Scientist: What surface does this minibinder cover on its target, a TlpA family protein disulfide reductase from Thermomonas?

Target sequence: MRDADKHYFPITTLLVDPGEPLPDFRVGGGLARFRGGPLLVNLYSAHCPPCLREIPVLNAFLRDAEAVHVVAISVDDVEETARLAPRLGLAWPIVAPGEDYAYRELGIEGIPAFLLLDAHGRLLASTYANQVADATGEVTLAGLRAWIRHFLPPSTLRKAQPGEGMSAMRQR

Starting binder: MSLEELFRRHLEEMREYLGEEDAERSQERFKRAVEKGEVERYSKYLSPEGLNEFLRLVREYRRRN

Folding the sequences together gives this model.
Amino acid sequence: MRDADKHYFPITTLLVDPGEPLPDFRVGGGLARFRGGPLLVNLYSAHCPPCLREIPVLNAFLRDAEAVHVVAISVDDVEETARLAPRLGLAWPIVAPGEDYAYRELGIEGIPAFLLLDAHGRLLASTYANQVADATGEVTLAGLRAWIRHFLPPSTLRKAQPGEGMSAMRQR
Amino acid sequence: MSLEELFRRHLEEMREYLGEEDAERSQERFKRAVEKGEVERYSKYLSPEGLNEFLRLVREYRRRN
Repeated sequence: MRDADKHYFPITTLLVDPGEPLPDFRVGGGLARFRGGPLLVNLYSAHCPPCLREIPVLNAFLRDAEAVHVVAISVDDVEETARLAPRLGLAWPIVAPGEDYAYRELGIEGIPAFLLLDAHGRLLASTYANQVADATGEVTLAGLRAWIRHFLPPSTLRKAQPGEGMSAMRQR
Repeated sequence: MSLEELFRRHLEEMREYLGEEDAERSQERFKRAVEKGEVERYSKYLSPEGLNEFLRLVREYRRRN
């Protein structure tokens, strides 16, 4: 039994149900190269101030070896994404399938947003950034980790680790 | 405070990340969304109090324009 109904609400407009794969896309090779473990997806735009304020936390999460793969989906077009992302310092792999993928095919209505997929690419959970933020409204590493751990089997993470030790090391 | 002041603050924040030209593009996108009433994308990352104030300002701006 999960505590999702107590602490977390899904994106209610999402057109993908839990247990389903995300819609395919070809730009950037799709999501296939991120298989092999749980996948954390961040949806962002370079024109979204709260998305940009989260970048240091996203980069810190990448160094937090919880055996969770990462990818950022940009809603900007591919040219603008490629031009701006290096200036922002985002260290995550980035794909840019276009805004219609996020807003029409996935059915999100805003950003920043996060999706969590299992190792087979099936949806486990979805949230807007406000549910992984602290009292000041800023996304935190602890908030992201708490959300992810809520939806992933604890025994899977513990057996796959050295993640708990690596997480402590990366907090530096 | 006014919505025009919010647009200026948004521009200033984006300028720090994107530089002058891209920050102005970002502000133009924001203004256009407000004028069309397509502001839900911007509302999802606000606190409940901030959201209520933002939507009130948007409605008043659109009534005047």

Colleague: It covers a patch around target H47 and P49, flanked by arginines, and the target loop from E109 to P112. Nothing here rests on measurement; structures and outcomes alike are predictions.

Scientist: Let's call the best design so far the parent, and take residues as the binder's unless marked as the target's. What about H10R, M14K and L18G in helix 1?

Colleague: That variant is predicted to bind worse. Originally H10 and M14 rest against target P49, and L18 makes a backbone hydrogen bond with target R87. No reliable pose emerges, but added positive charge may suit this arginine-rich surface poorly.

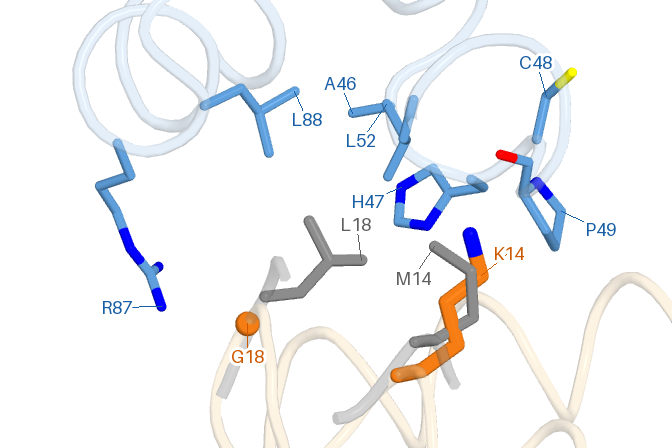
M14K and L18G overlaid on the parent's pose near target H47, P49 and R87, with old side chains gray, new ones orange and target residues blue. Dashes in these pictures mark polar contacts in a single prediction; the description keeps to bonds found in a majority of the models.

Scientist: And L6I with H10F?

Colleague: Predicted affinity increases, making this the parent. Position 6 has no stable target contact either way, while F10, like the histidine, lies against target P49. A nonpolar ring may suit proline better, though neither swap is tested alone.

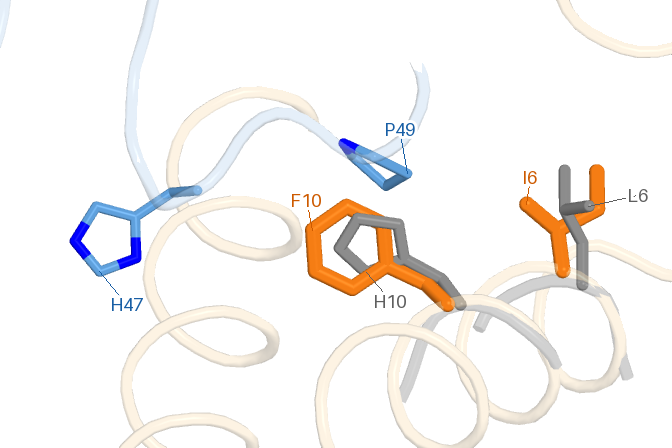
H10F and L6I, with target H47 and P49.

Scientist: F10Q with L18F?

Colleague: It scores far below the parent. F10 had covered target P49 and L18 had met target L84; the variant cannot be placed confidently. Lost nonpolar contact or crowding could be responsible.

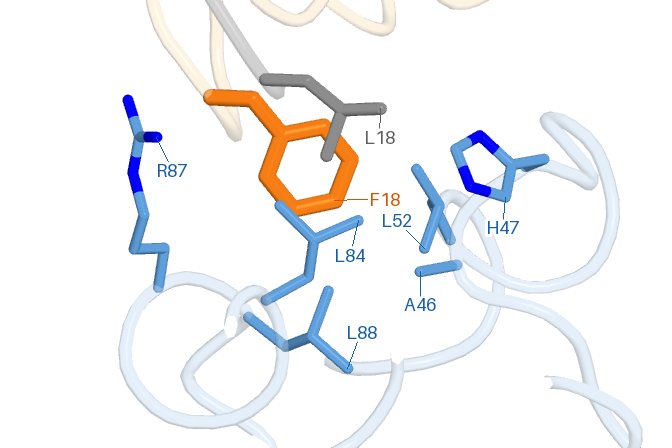
L18F near target L84, R87 and L88.

Scientist: How about M14I, E40V and Y45F?

Colleague: Predicted affinity decreases sharply. In the parent, M14 spans target H47, P49 and L52, E40 grazes target E109, and loop residue Y45 covers target C48 through P50. The new pose is uncertain, but branched isoleucine may fit poorly where flexible methionine lay.

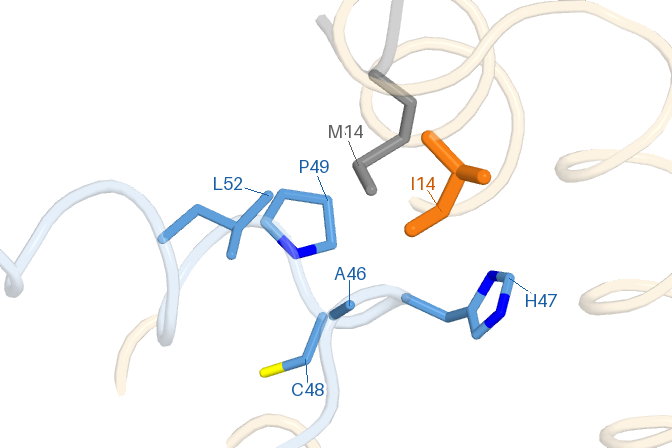
M14I near target H47, P49 and L52.

Scientist: D22P and K44R?

Colleague: Together they are predicted to be very harmful, with no dependable pose. D22 in helix 2 had formed salt bridges with target R83 and R87, while K44 lay along target E109, G110 and Y128. Proline removes the charge and may distort the helix.

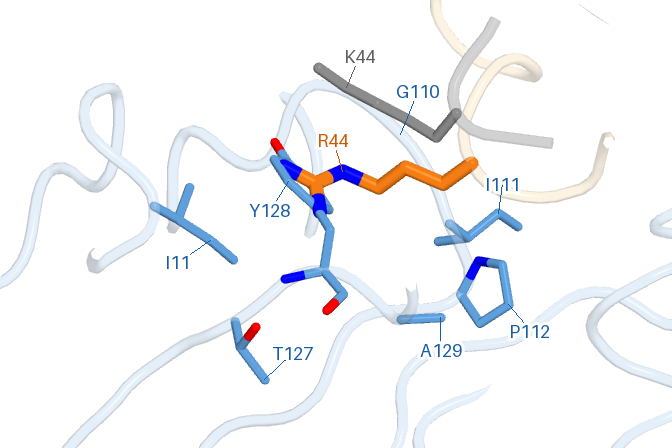
K44R overlaid on the parent's pose near target G110 and Y128.

Scientist: What about F10Y with S26A?

Colleague: It underperforms badly in silico, and its placement is unresolved. Tyrosine adds a hydroxyl to the ring that met target P49, while alanine removes the one that hydrogen-bonded to target H47. Either could matter.

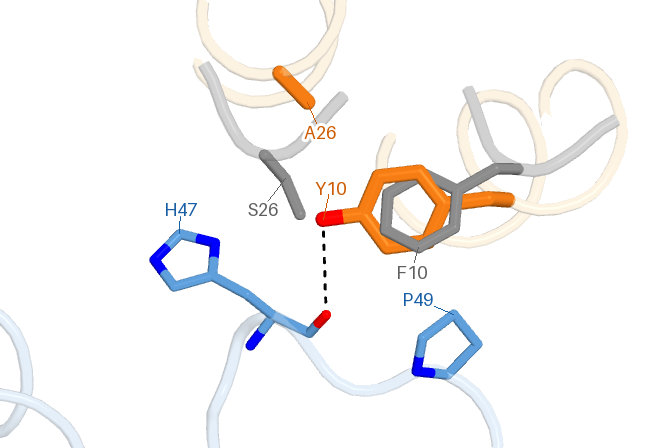
F10Y and S26A, with target H47 and P49.

Scientist: And M14F with S26A?

Colleague: This is predicted to bind far worse, again without a clear pose. Besides the missing serine hydroxyl, a rigid ring may crowd methionine's place among target H47, P49 and L52.

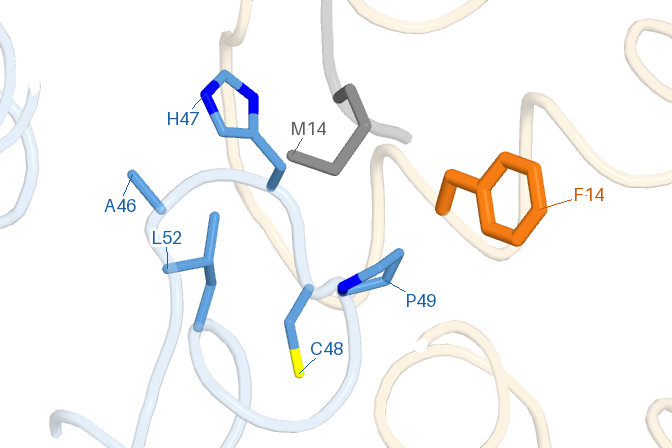
M14F overlaid on the parent's pose near target H47, P49 and L52.

Scientist: What does K44G do?

Colleague: It is predicted to be helpful and is carried forward. This loop position gives up contact with target E109, G110 and Y128, and just brushes target P50 and I111. Contacts alone don't explain the gain; glycine may let the loop bend more comfortably.

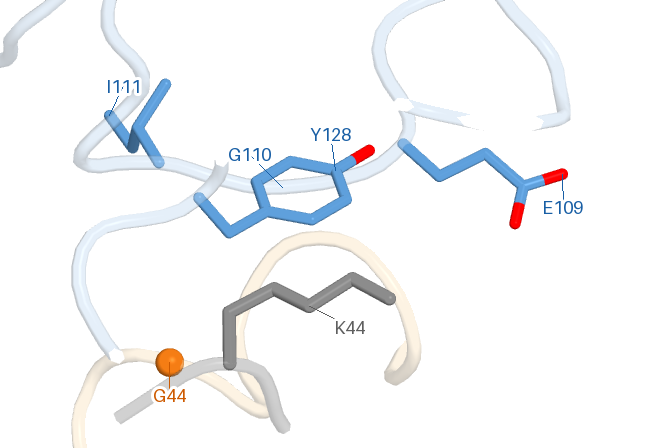
K44G near target E109, G110, I111 and Y128.

Scientist: S26T with R41Q?

Colleague: It scores far below the parent. T26 keeps the hydrogen bond to target H47. In helix 3, R41 had a salt bridge to target E99, contact with target Y103 and a backbone bond to target E109; Q41 only leans on target I111. That loss is a plausible but unisolated cause.

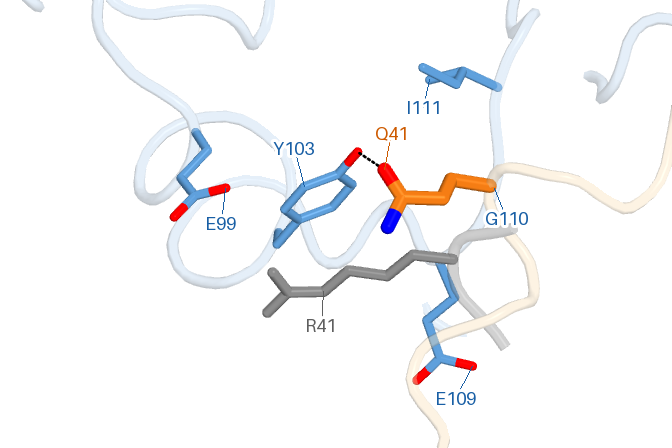
R41Q near target E99, Y103 and I111.

Scientist: R9E, R29K and G50E?

Colleague: This variant outperforms the parent in silico and replaces it. K29 in helix 2 stays against target H47, but lacks arginine's hydrogen bond to it and salt bridge to target E80. Positions 9 and 50 make no lasting target contact, so the contacts leave the gain unexplained.

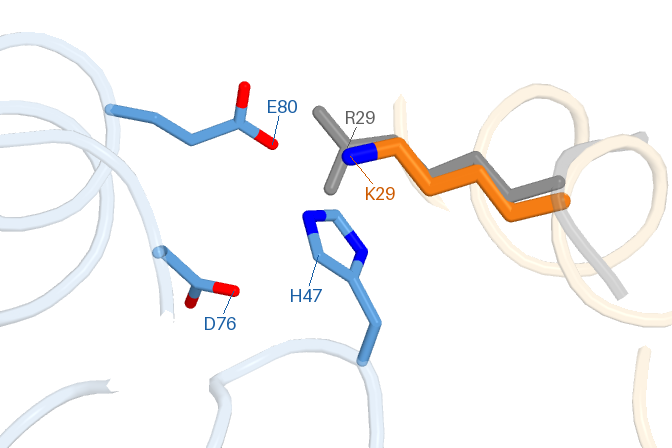
R29K near target H47, D76 and E80.

Scientist: How about E13P, D22N and Y42F?

Colleague: Predicted affinity decreases steeply, leaving no trustworthy pose. E13 had paired with target R53 and D22 with target R83, while Y42 had no regular partner. Both charges disappear, and proline may disrupt helix 1.

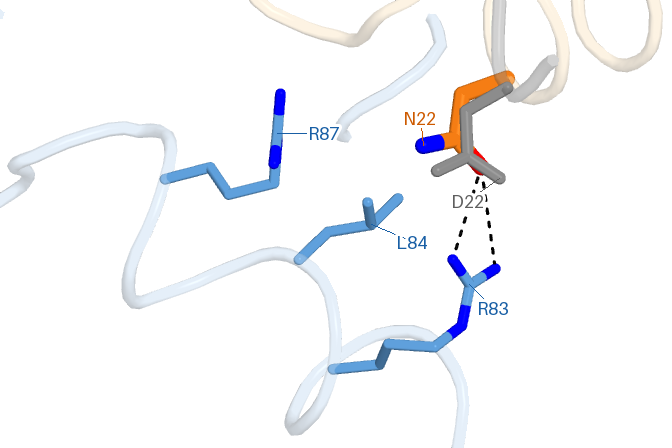
D22N near target R83, L84 and R87.

Scientist: E40S with S43L?

Colleague: This is predicted to bind far better and becomes the parent. Both sit in helix 3. E40 only skimmed target E109 and G110, whereas S40 bonds backbone to backbone with target I111. L43 lightly touches target P50 and I111, where serine had no stable contact. Elsewhere, L18 gains target L88 and Y42 gains target H47, though R41 loses its backbone bond. The pair seems to reseat the binder.

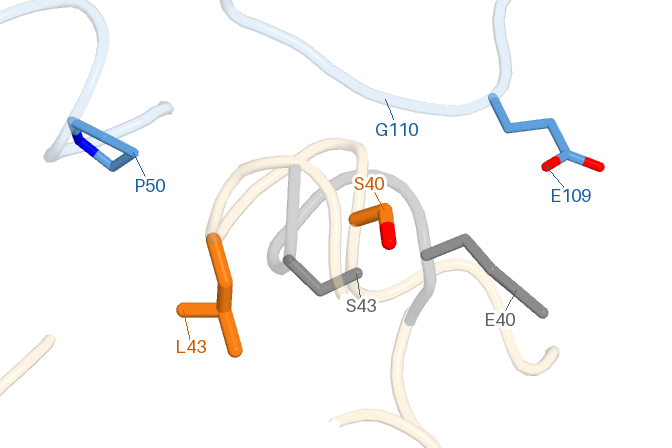
E40S and S43L, with target P50, E109 and G110.

Scientist: F10A, S26M and K29I?

Colleague: They are predicted to be very harmful, and no firm pose results. F10 had covered target P49, while S26 and K29 held target H47. Alanine offers less surface, and methionine may be too large for serine's place.

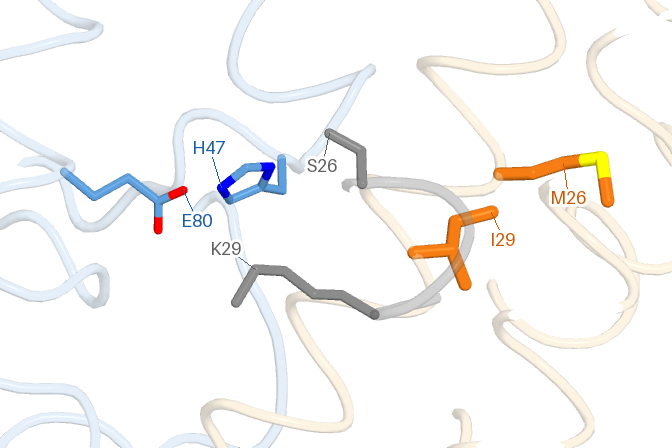
K29I and S26M overlaid on the parent's pose near target H47 and E80.

Scientist: What about R41W with L43M?

Colleague: It scores far below the parent. Position 41 trades target Y103 for target V75, E109 and I111, and M43 grazes only target I111. Meanwhile Y17 and L18 leave target L88, and Y42 leaves target H47. Accommodating tryptophan may pull the binder away elsewhere.

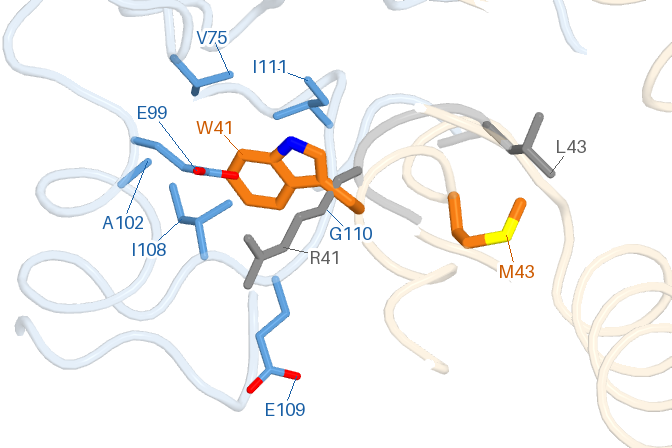
R41W and L43M, with target V75, E109 and I111.

Scientist: And D22F?

Colleague: Predicted affinity decreases greatly. Aspartate had bridged target R83 and R87, and the variant has no convincing pose. This lone swap suggests the site wants negative charge, although added bulk could also hurt.

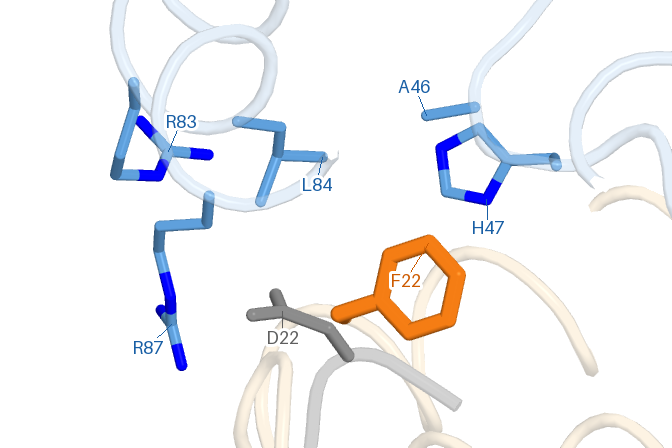
D22F near target R83 and R87.

Scientist: S40I with Y45P?

Colleague: It underperforms in silico. I40 keeps the backbone bond to target I111 and adds contact with target E109 and G110; P45 keeps target Y128 and adds target N130. E13 loses its packing against target R53, but the contacts don't clearly explain the decline.

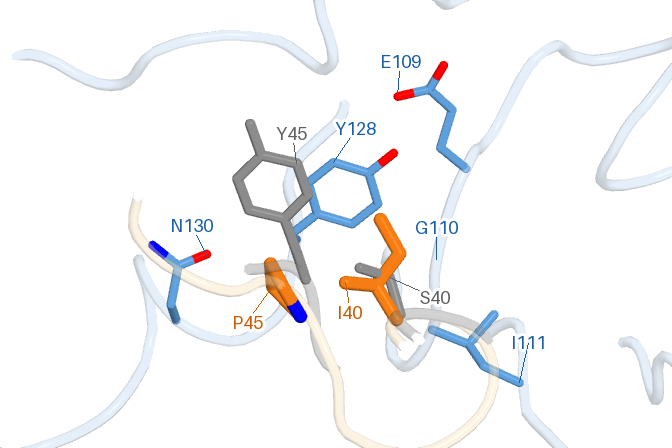
S40I and Y45P, with target I111, Y128 and N130.

Scientist: F10I, L18F and G44L?

Colleague: That is predicted to bind far worse, with its position uncertain. In the parent, F10 meets target P49, L18 meets target L88, and G44 bonds to the backbone of target I111. Leucine may restrict the loop, or phenylalanine may crowd position 18.

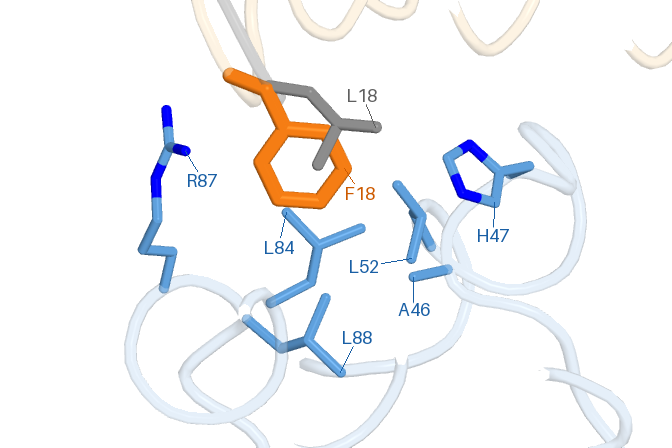
L18F near target L52, R87 and L88.

Scientist: D22S with R41L?

Colleague: The pair is predicted to be very harmful, yielding no reliable pose. Serine cannot replace aspartate's salt bridges to target R83 and R87, and leucine may not reach target Y103 as arginine did.

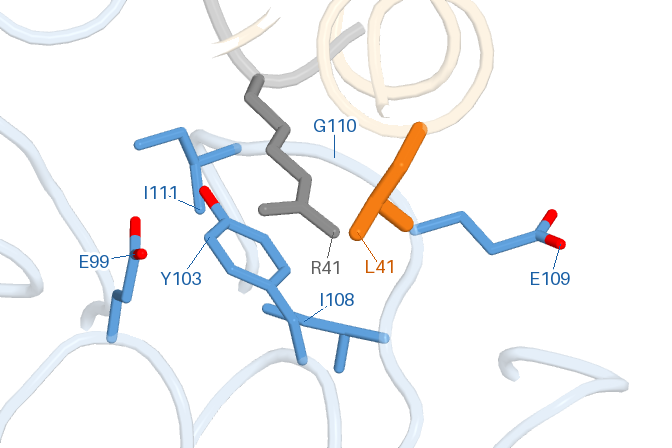
R41L overlaid on the parent's pose near target E99 and Y103.

Scientist: What does K29R do?

Colleague: It scores far below the parent. Lysine simply rested on target H47; arginine regains its hydrogen bond there and its salt bridge to target E80. But Y17 and L18 lose target L88, and S40 loses its bond to target I111. Attractive local bonds apparently come with poorer overall seating.

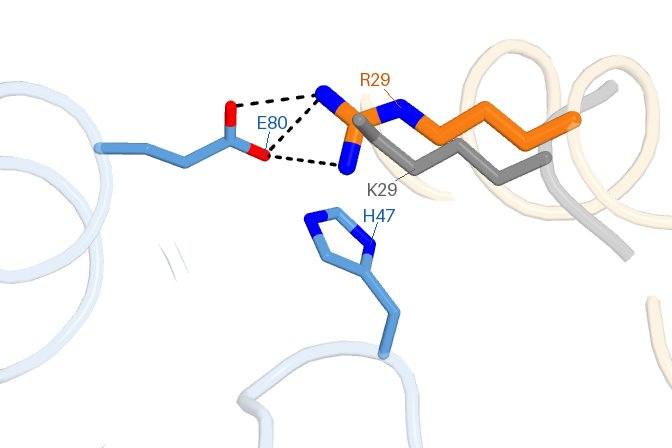
K29R near target H47 and E80.

Scientist: Which design is best overall?

Colleague: The one carrying L6I, R9E, H10F, R29K, E40S, S43L, K44G and G50E. It is predicted to bind far better than the start, with a confidently modelled interface.

Final binder: MSLEEIFREFLEEMREYLGEEDAERSQEKFKRAVEKGEVSRYLGYLSPEELNEFLRLVREYRRRN

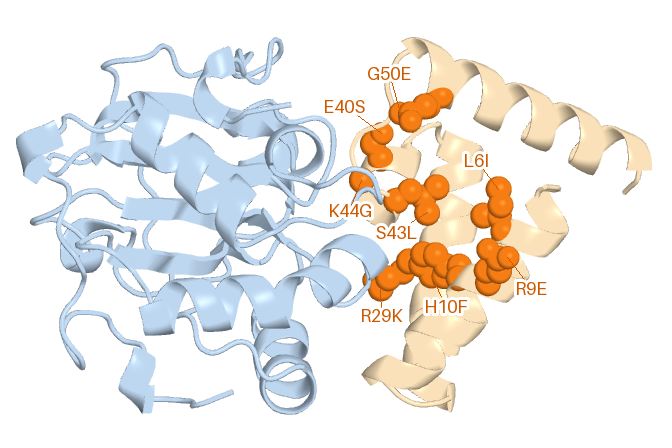
The final complex, with the target pale blue, the binder pale orange and side chains that differ from the start as orange spheres.

Scientist: So what does this target want from a binder?

Colleague: The predictions favor a largely nonpolar helix face, F10, M14, Y17 and L18, across target P49, L52 and L88. They favor acids at 13 and 22 facing target R53, R83 and R87, and small, polar S26 and lysine at 29 beside target H47. S40 and G44 supply backbone bonds to target I111, while long R41 reaches target Y103 and aromatic Y45 meets target Y128.

Single swaps support glycine over lysine at 44, lysine over arginine at 29, and aspartate over phenylalanine at 22; the rest is inferred from contacts and combined swaps. The predictions argue against removing those acids, putting proline in the contacting helices, adding bulky rings at 14, 18 or 41, and gaining local contacts at the expense of the wider fit.